The target is a stress-response A/B barrel domain-containing protein from a Nitrospirota bacterium.

Target sequence: MIRHIVLFKLKPNITKQEVEGLTKGLNGLKESIKQVRALTVEMDVGGTPSSCDLALDALFDNMADVKTYSESPAHIEIVKMVERLCESRMKIDYQIKDASL

Starting antibody Fv, numbered sequentially along each chain: VH: DVQLQESGPGLVKPSQSLSLTCTVTGYSITSAFSWNWIRQFPGNELEWMGYISFRGRTSYNPSLKSRISITRDTSKNQFFLQLNPVTTEDTATYYCARGMPGLFFFAYWGQGTLVTVSA VL: DIKMTQSPSLMSASPGEKVTMTCSASSSEGFIYWYQQKPRSSPKPWIYLASLLASGVPARFSGSGSGTSYSLTISSMEAEDAATYYCQQEKDNLSTFGAGTKLEIK

Modelled complex:
């Protein structure tokens, strides 16, 4: 299985509603896209100089499914919101053993 | 591009059932998103009625919960509204719409169809 | 009950004027959206999350607000902006619309 992790840095001066809307939109990808086995989105609580602001953690069967997810219309719509609200993002995809989630 | 189009009878008698079809082209209703019904009353007030998700799960406005049913035919790429029974207060223009992922922001709307409920 | 109050119900503006209309929610902590509707047309997505312009919306439009008080502003009125504008609140898996503000060109 593939674990897909994205770390987000938010732009300065984004509003509480914008952060909550982005989080809800990202979480909505678990319900709107068949290829997602699991997806969670959580806020950082550490608040250190090396901390990001949000993390997305998703699970797929394989890299072909990650590609299908990335190209889907639902993902494309959410990426538009990400580009308007986030300063940057970084991602990693890595192989894991079968996961219970 | 995705297009939604409402169809059904324009006139329904009180105490009967209202049935509408939304035909979707350019995107499969089983691929993603929520597929919504929204109506606009003669006084211009809009009301979200409910949706069916791409997985076939439904969610309804509590004000309509006892009267509303939303179903689909995936082979025809259509979803349906049934409202039963109706009164004259159900006279409205009915729209189908596609929601943004995770949000109740309706980015794509049909043209709307007027349904008059009258004796 | 969630209620949305839009004010004014009707207004007019000359070309070039700044226009501001308001939307008050009875409940805080919801997401706010705006739609534009012209006669004989369906509503068009206009603003989401109170402040983000939908695709194709002119930059003269802006949205702002927090809590229970929100506004839509047009920095310089154009004739094509004459329409009815609806606000909407999303909260707790429910959607509620305001009654609209009709904006006319003088």

Every structure and outcome here reflects a prediction model's view of the interface, and none comes from a lab measurement.

## Step 1: VH 33, VH 102 and VL 50

Q: What is the net effect on binding of F to L at VH position 33, G to Y at VH position 102 and A to P at VL position 50?

A: A large predicted loss, so the starting Fv remains the working design. In it, VH F33 (CDR-H1) rests on target P73 and A74, the backbone of VH G102 (CDR-H3) hydrogen-bonds to target K24, and VL A50 (CDR-L2) grazes target Q17. The variant cannot be placed reliably. Tyrosine may crowd K24, or proline may distort its loop, but the effects cannot be separated.

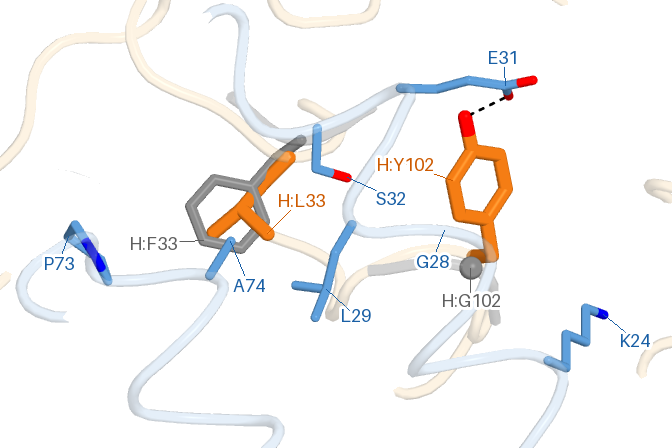
G to Y at VH position 102 and F to L at VH position 33 near target K24, P73 and A74, with old side chains gray, new ones orange and target residues blue. In every panel, a dashed line is a polar contact in that particular model; the text counts only contacts that most of the models share.

## Step 2: VH 27 and VL 50

Q: True or false: Y to R at VH position 27, with A to L at VL position 50, strengthens binding.

A: False; predicted binding gets much weaker, and both are dropped. The ring of VH Y27 in CDR-H1 lies against target P73, a nonpolar contact that arginine may reproduce poorly. Leucine also adds bulk beside target Q17. With no dependable pose, either could be responsible.

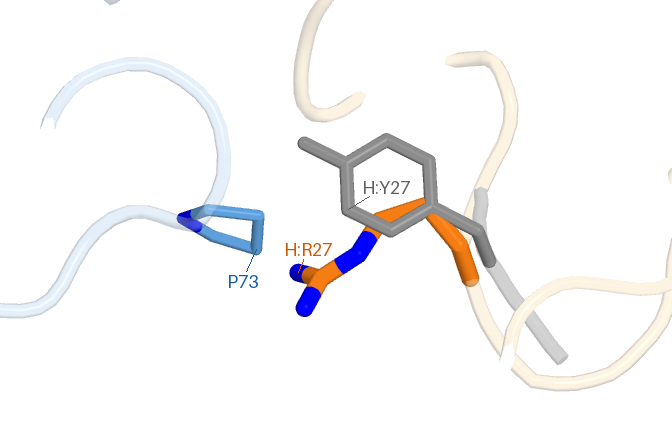
Y to R at VH position 27, beside target P73.

## Step 3: VH 30

Q: Does T to R at VH position 30 make the association less stable?

A: No, predicted stability is about the same, and threonine stays. Neither residue keeps a steady contact with the target from this CDR-H1 position, so the added charge apparently finds no partner.

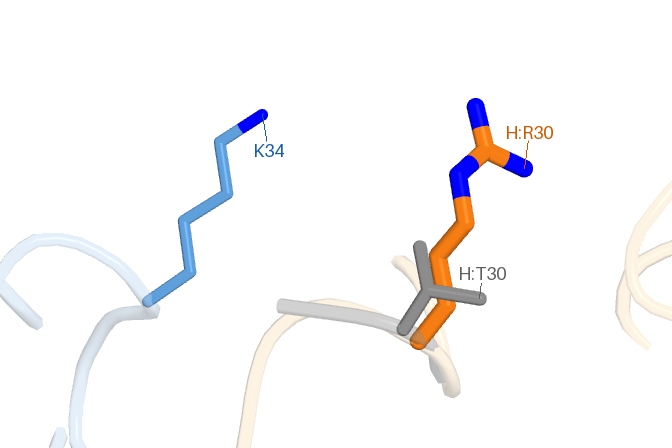
T to R at VH position 30, with target K34.

## Step 4: VL 30, 50 and 53

Q: What is the net effect of three VL replacements, G to K at position 30, A to L at position 50 and L to F at position 53?

A: A large predicted loss in binding, and none is kept. VL G30 (CDR-L1) and A50 both skim target Q17, while the backbone of VL L53 (CDR-L2) hydrogen-bonds to target R84. The variant's position is uncertain. Larger side chains around Q17 may lack room.

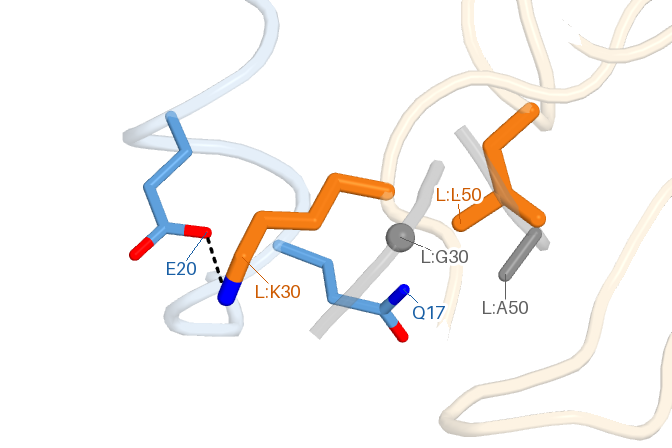
G to K at VL position 30 and A to L at VL position 50, near target Q17 and E20.

## Step 5: VL 49 and 90

Q: True or false: L to I at VL position 49, with E to R at VL position 90, strengthens binding.

A: False; binding is predicted to be far weaker, so the working design stands. VL L49 (CDR-L2) covers target G21, and VL E90 (CDR-L3) forms a salt bridge with target K24. No convincing complex emerges for the variant. Arginine could repel K24, though isoleucine's different branching could also spoil the fit.

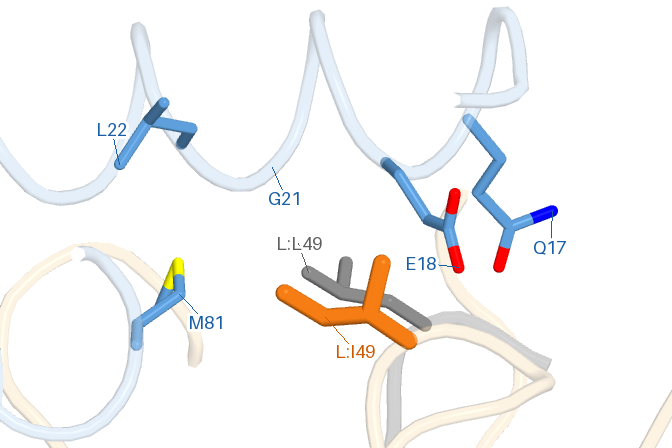
L to I at VL position 49, with target Q17, E18, G21 and M81.

## Step 6: VL 50

Q: Does A to D at VL position 50 make the association less stable?

A: Yes, much less stable in the prediction, and alanine stays. Its light touch on target Q17 gives way to a complex that cannot be modelled with confidence. This time one replacement is enough. Since the proline and leucine variants also fare badly, the position probably has little room to spare.

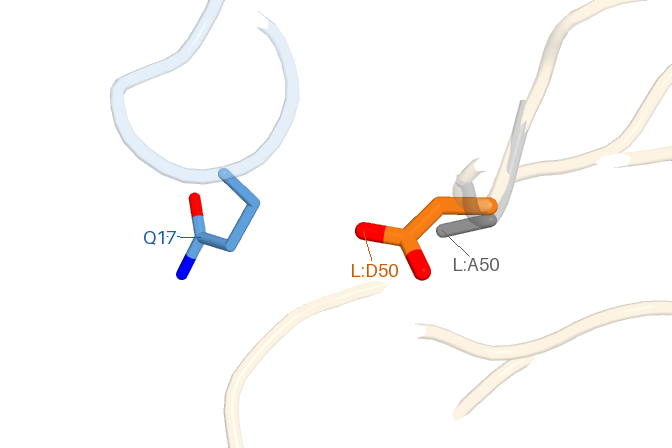
A to D at VL position 50, beside target Q17.

## Step 7: VL 31 and 32

Q: What is the net effect of F to A at VL position 31 and I to Q at VL position 32?

A: A large loss in predicted binding, and both are discarded. In CDR-L1, VL F31 spreads across target Q17, E20, G21 and K24, and the backbone of VL I32 hydrogen-bonds to Q17. The variant has no settled pose. Alanine cannot cover that much helix, which is a plausible cause, although glutamine may contribute.

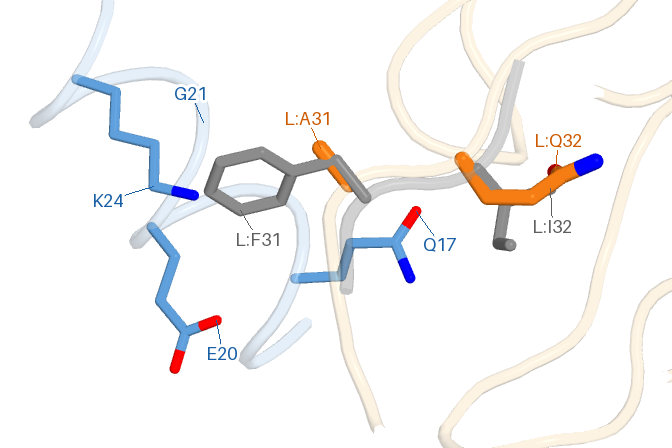
F to A at VL position 31 and I to Q at VL position 32, with target Q17, E20, G21 and K24.

## Step 8: VH 99

Q: True or false: G to P at VH position 99 strengthens binding.

A: True, predicted binding improves, and proline joins the working design. Neither residue steadily touches the target, but neighboring VH R98 gains a salt bridge with target E77. Proline restricts the backbone, so it may hold CDR-H3 in a shape that favors this pairing.

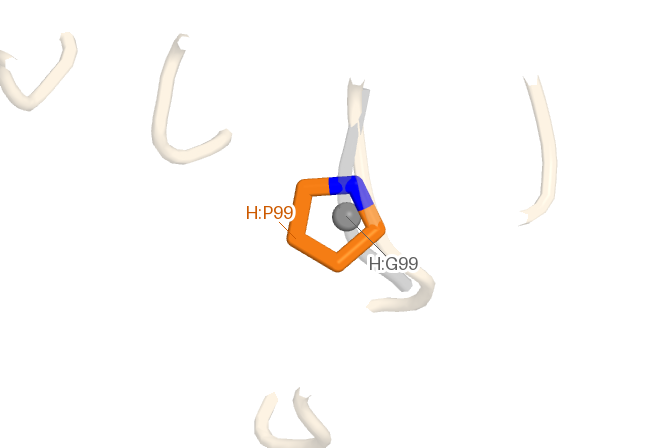
G to P at VH position 99, with no target residue close enough to draw.

## Step 9: VH 102 and 107

Q: Do G to A at VH position 102 and A to L at VH position 107 make the association less stable?

A: No, it is predicted to become more stable, and both are carried forward. VH A102 nestles against target K24, where glycine made a backbone hydrogen bond. VH L107 reaches target E77, which alanine did not steadily contact. VH L103 also picks up target M81, and VL L49 picks up target E18. Both CDR-H3 replacements may fill gaps along the nonpolar stems of charged side chains, but neither is tested alone.

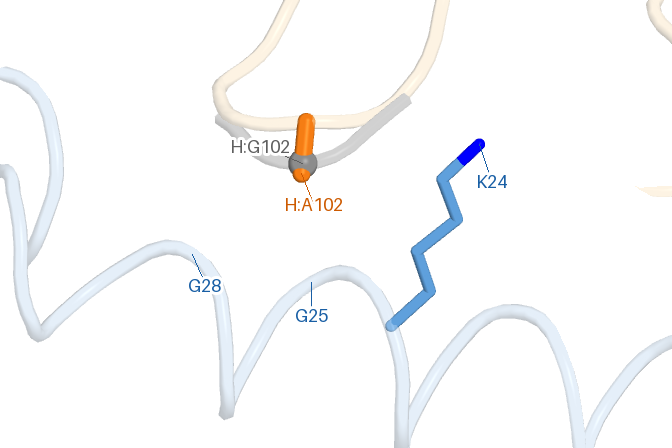
G to A at VH position 102, with target K24, G25 and G28.

## Step 10: VH 31

Q: What is the net effect of S to R at VH position 31?

A: Essentially none on predicted binding, so serine stays. Both residues only brush target E31 and S32 from CDR-H1. Arginine forms no salt bridge, despite the nearby glutamate.

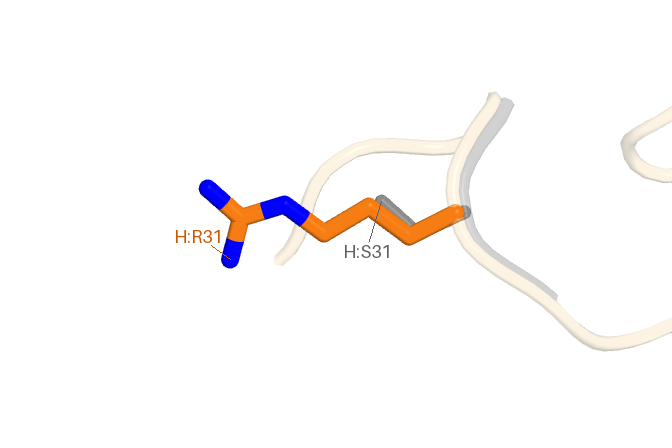
S to R at VH position 31, with no target residue near enough to show.

## Step 11: VH 31 and 103

Q: True or false: S to R at VH position 31, with L to F at VH position 103, strengthens binding.

A: False; predicted binding gets weaker, and the pair is set aside. VH R31 stays peripheral. VH F103 keeps leucine's contacts with target G21, K24 and M81 and adds G25, while VH A102 gains a backbone hydrogen bond to K24. However, VH F33 loses target P73 and VH L107 loses target E77. Arginine alone is neutral, so the ring, by itself or in this pairing, may shift the surrounding loops.

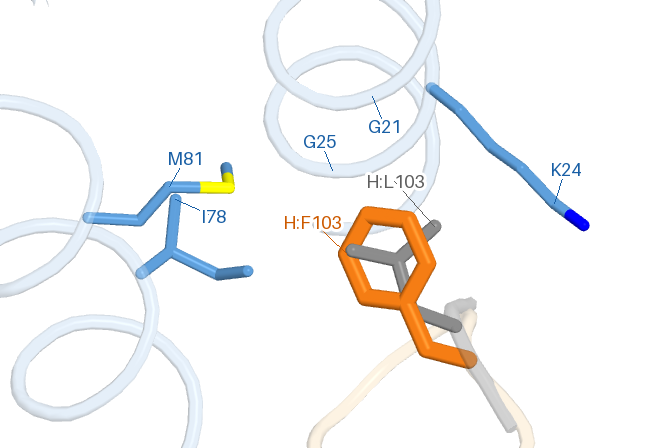
L to F at VH position 103, with target G21, K24, G25, I78 and M81.

## Step 12: VH 31, VH 55 and VL 90

Q: Do S to H at VH position 31, R to K at VH position 55 and E to I at VL position 90 make the association less stable?

A: No, computed stability is about the same, and none is adopted. VH H31 just grazes target S32. In CDR-H2, VH K55 forms a salt bridge with target E31, which arginine only brushed, while VL I90 gives up the bridge to target K24. The gain and loss may cancel, or neither bridge may matter much.

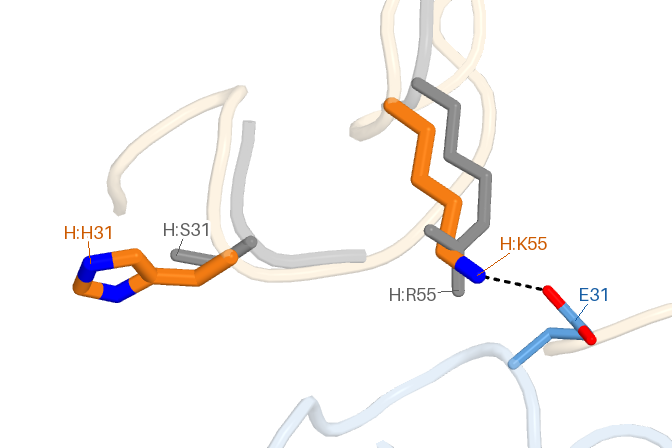
S to H at VH position 31 and R to K at VH position 55, with target E31.

## Step 13: VL 93

Q: What is the net effect of N to D at VL position 93?

A: No real change in predicted binding, so asparagine stays. From CDR-L3 it makes glancing contact with target K24. Aspartate could in principle pair with that lysine, but holds no steady contact.

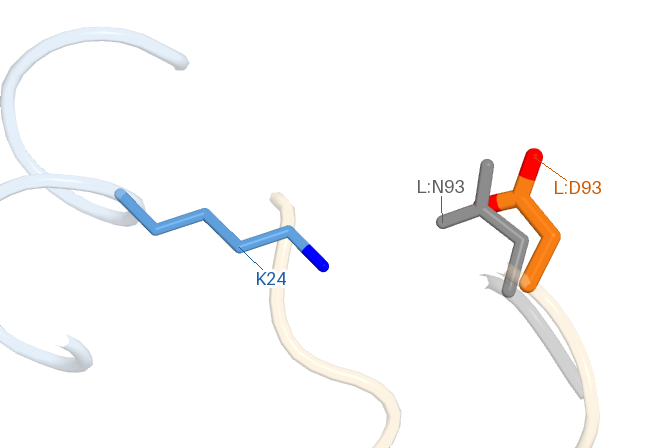
N to D at VL position 93, with target K24.

## Step 14: VL 50, 53 and 93

Q: True or false: A to G at VL position 50, L to P at VL position 53 and N to R at VL position 93 strengthen binding.

A: False; predicted binding is essentially unchanged, as is the working design. VL A50 by now has a backbone hydrogen bond to target Q17, and glycine preserves it, consistent with a need for a small residue. VL P53 keeps the backbone bond to target R84 and also leans against it. VL R93 finds no lasting partner, while VL L49 gains Q17. The added contacts bring no clear benefit.

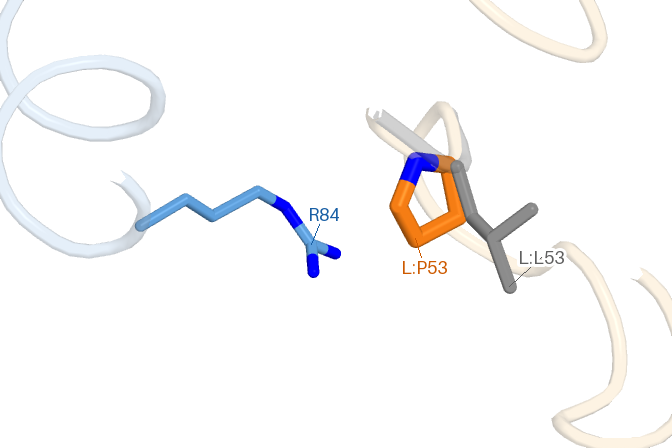
L to P at VL position 53, beside target R84.

## Step 15: VH 34, 101 and 103

Q: Do S to D at VH position 34, P to L at VH position 101 and L to F at VH position 103 make the association less stable?

A: No, the modelled association becomes more stable, and all three enter the working design. VH D34 (CDR-H1), like serine, has no steady target contact. Where VH P101 touched target A74, E77 and I78, leucine keeps A74 and reaches G28, L29 and S32. VH M100 takes up I78, and VH F103 again adds target G25.

VH A102 regains its backbone bond to target K24, VL L49 trades target E18 for M81, and VH F33 loses target P73. Phenylalanine also appears in the weaker variant of step 11, so its value seems to depend on its company. The repacked CDR-H3 may fit the helices better as a whole.

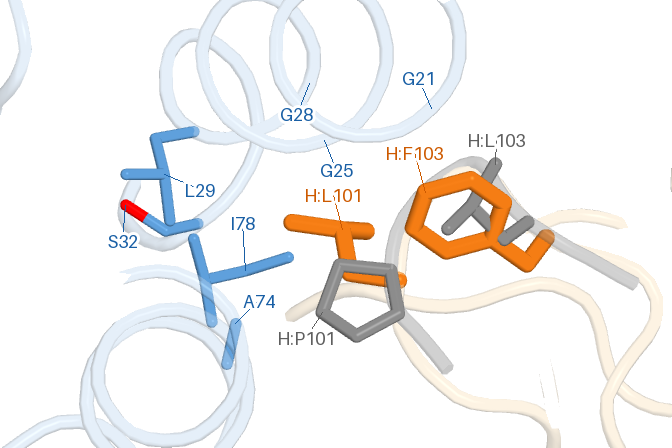
P to L at VH position 101 and L to F at VH position 103, with target G21, G25, G28, L29, S32, A74 and I78.

## Step 16: VH 27 and VL 31

Q: What is the net effect of Y to F at VH position 27 and F to P at VL position 31?

A: A net loss in predicted binding, and neither is kept. VH F27 still rests on target P73. VL P31, however, only skims target Q17 and abandons E20, G21 and K24. As in step 7, losing the VL ring is the likelier cause.

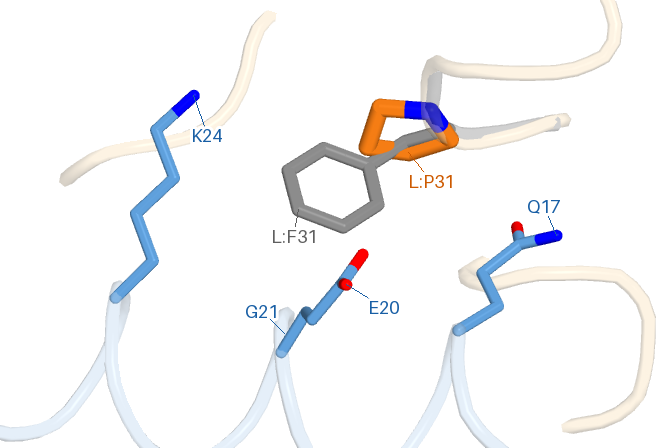
F to P at VL position 31, with target Q17, E20, G21 and K24.

## Step 17: VH 32, VH 103 and VL 32

Q: True or false: A to R at VH position 32, F to Y at VH position 103 and I to Y at VL position 32 strengthen binding.

A: False; predicted binding gets far weaker, and all are rejected. The Fv moves to a different patch. VH A32 (CDR-H1) sat against target S32, whereas arginine forms salt bridges with target D53 and E87 and lies near the like-charged K9. VH Y103 leaves the site around target G21 and M81 for K16 and M43, and VL Y32 loses the backbone bond to target Q17. VH F54, M100 and L101 lose contacts too. Added bulk may prevent the original fit, though no single replacement can be blamed.

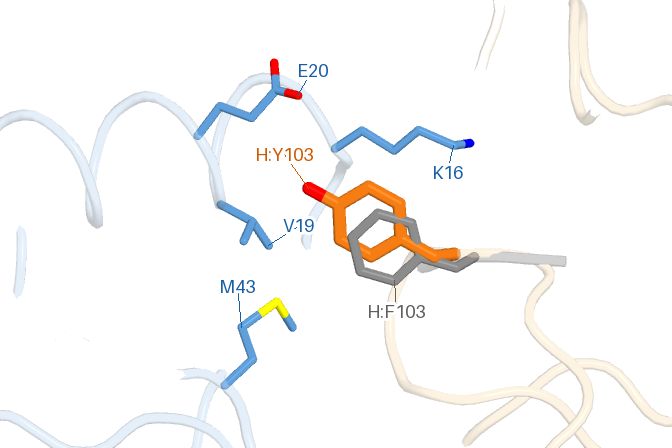
F to Y at VH position 103, with the old binder laid onto the new pose near target K16, V19, E20 and M43.

## What this target wants

The best design comes from step 15, and its predicted binding is far better than the start's, with a confidently modelled interface. It carries D34, P99, L101, A102, F103 and L107, all in VH.

Final sequence: VH: DVQLQESGPGLVKPSQSLSLTCTVTGYSITSAFDWNWIRQFPGNELEWMGYISFRGRTSYNPSLKSRISITRDTSKNQFFLQLNPVTTEDTATYYCARPMLAFFFFLYWGQGTLVTVSA VL: DIKMTQSPSLMSASPGEKVTMTCSASSSEGFIYWYQQKPRSSPKPWIYLASLLASGVPARFSGSGSGTSYSLTISSMEAEDAATYYCQQEKDNLSTFGAGTKLEIK

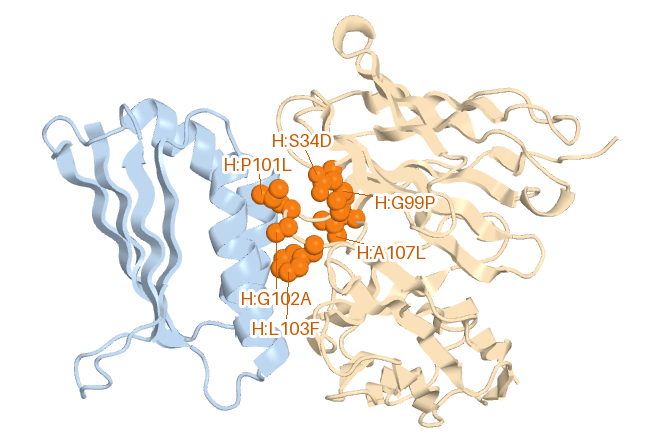
The final complex, with the target pale blue, the binder pale orange and side chains that differ from the start as orange spheres.

The predictions favor nonpolar cover over the target's helical face. In CDR-H3, that means VH M100 on target I78 and M81, VH L101 around target G28, L29 and A74, a small VH A102 against target K24, VH F103 over target G21 and G25, and VH L107 on target E77. These work as a set, with VH P99 apparently shaping the loop. Aromatic rings suit VL 31, along target Q17 to K24, and VH 27, on target P73. VL L49 and L52 extend the cover to target M81, R84 and L85.

Polar contacts complete the modelled interface. VH R98, VH R55 and VL E90 pair with target E77, E31 and K24 respectively, while the backbones of VL I32 and L53 bond to target Q17 and R84.

The predictions argue against anything larger than alanine at VL 50. With less certainty, because these replacements come in groups, they also disfavor removing the VL 31 ring, adding bulk at VH 32 or VL 32, tyrosine at VH 102 or 103, and a positive charge at VL 90. New charges at the rim, at VH 30, VH 31 or VL 93, bring no predicted gain.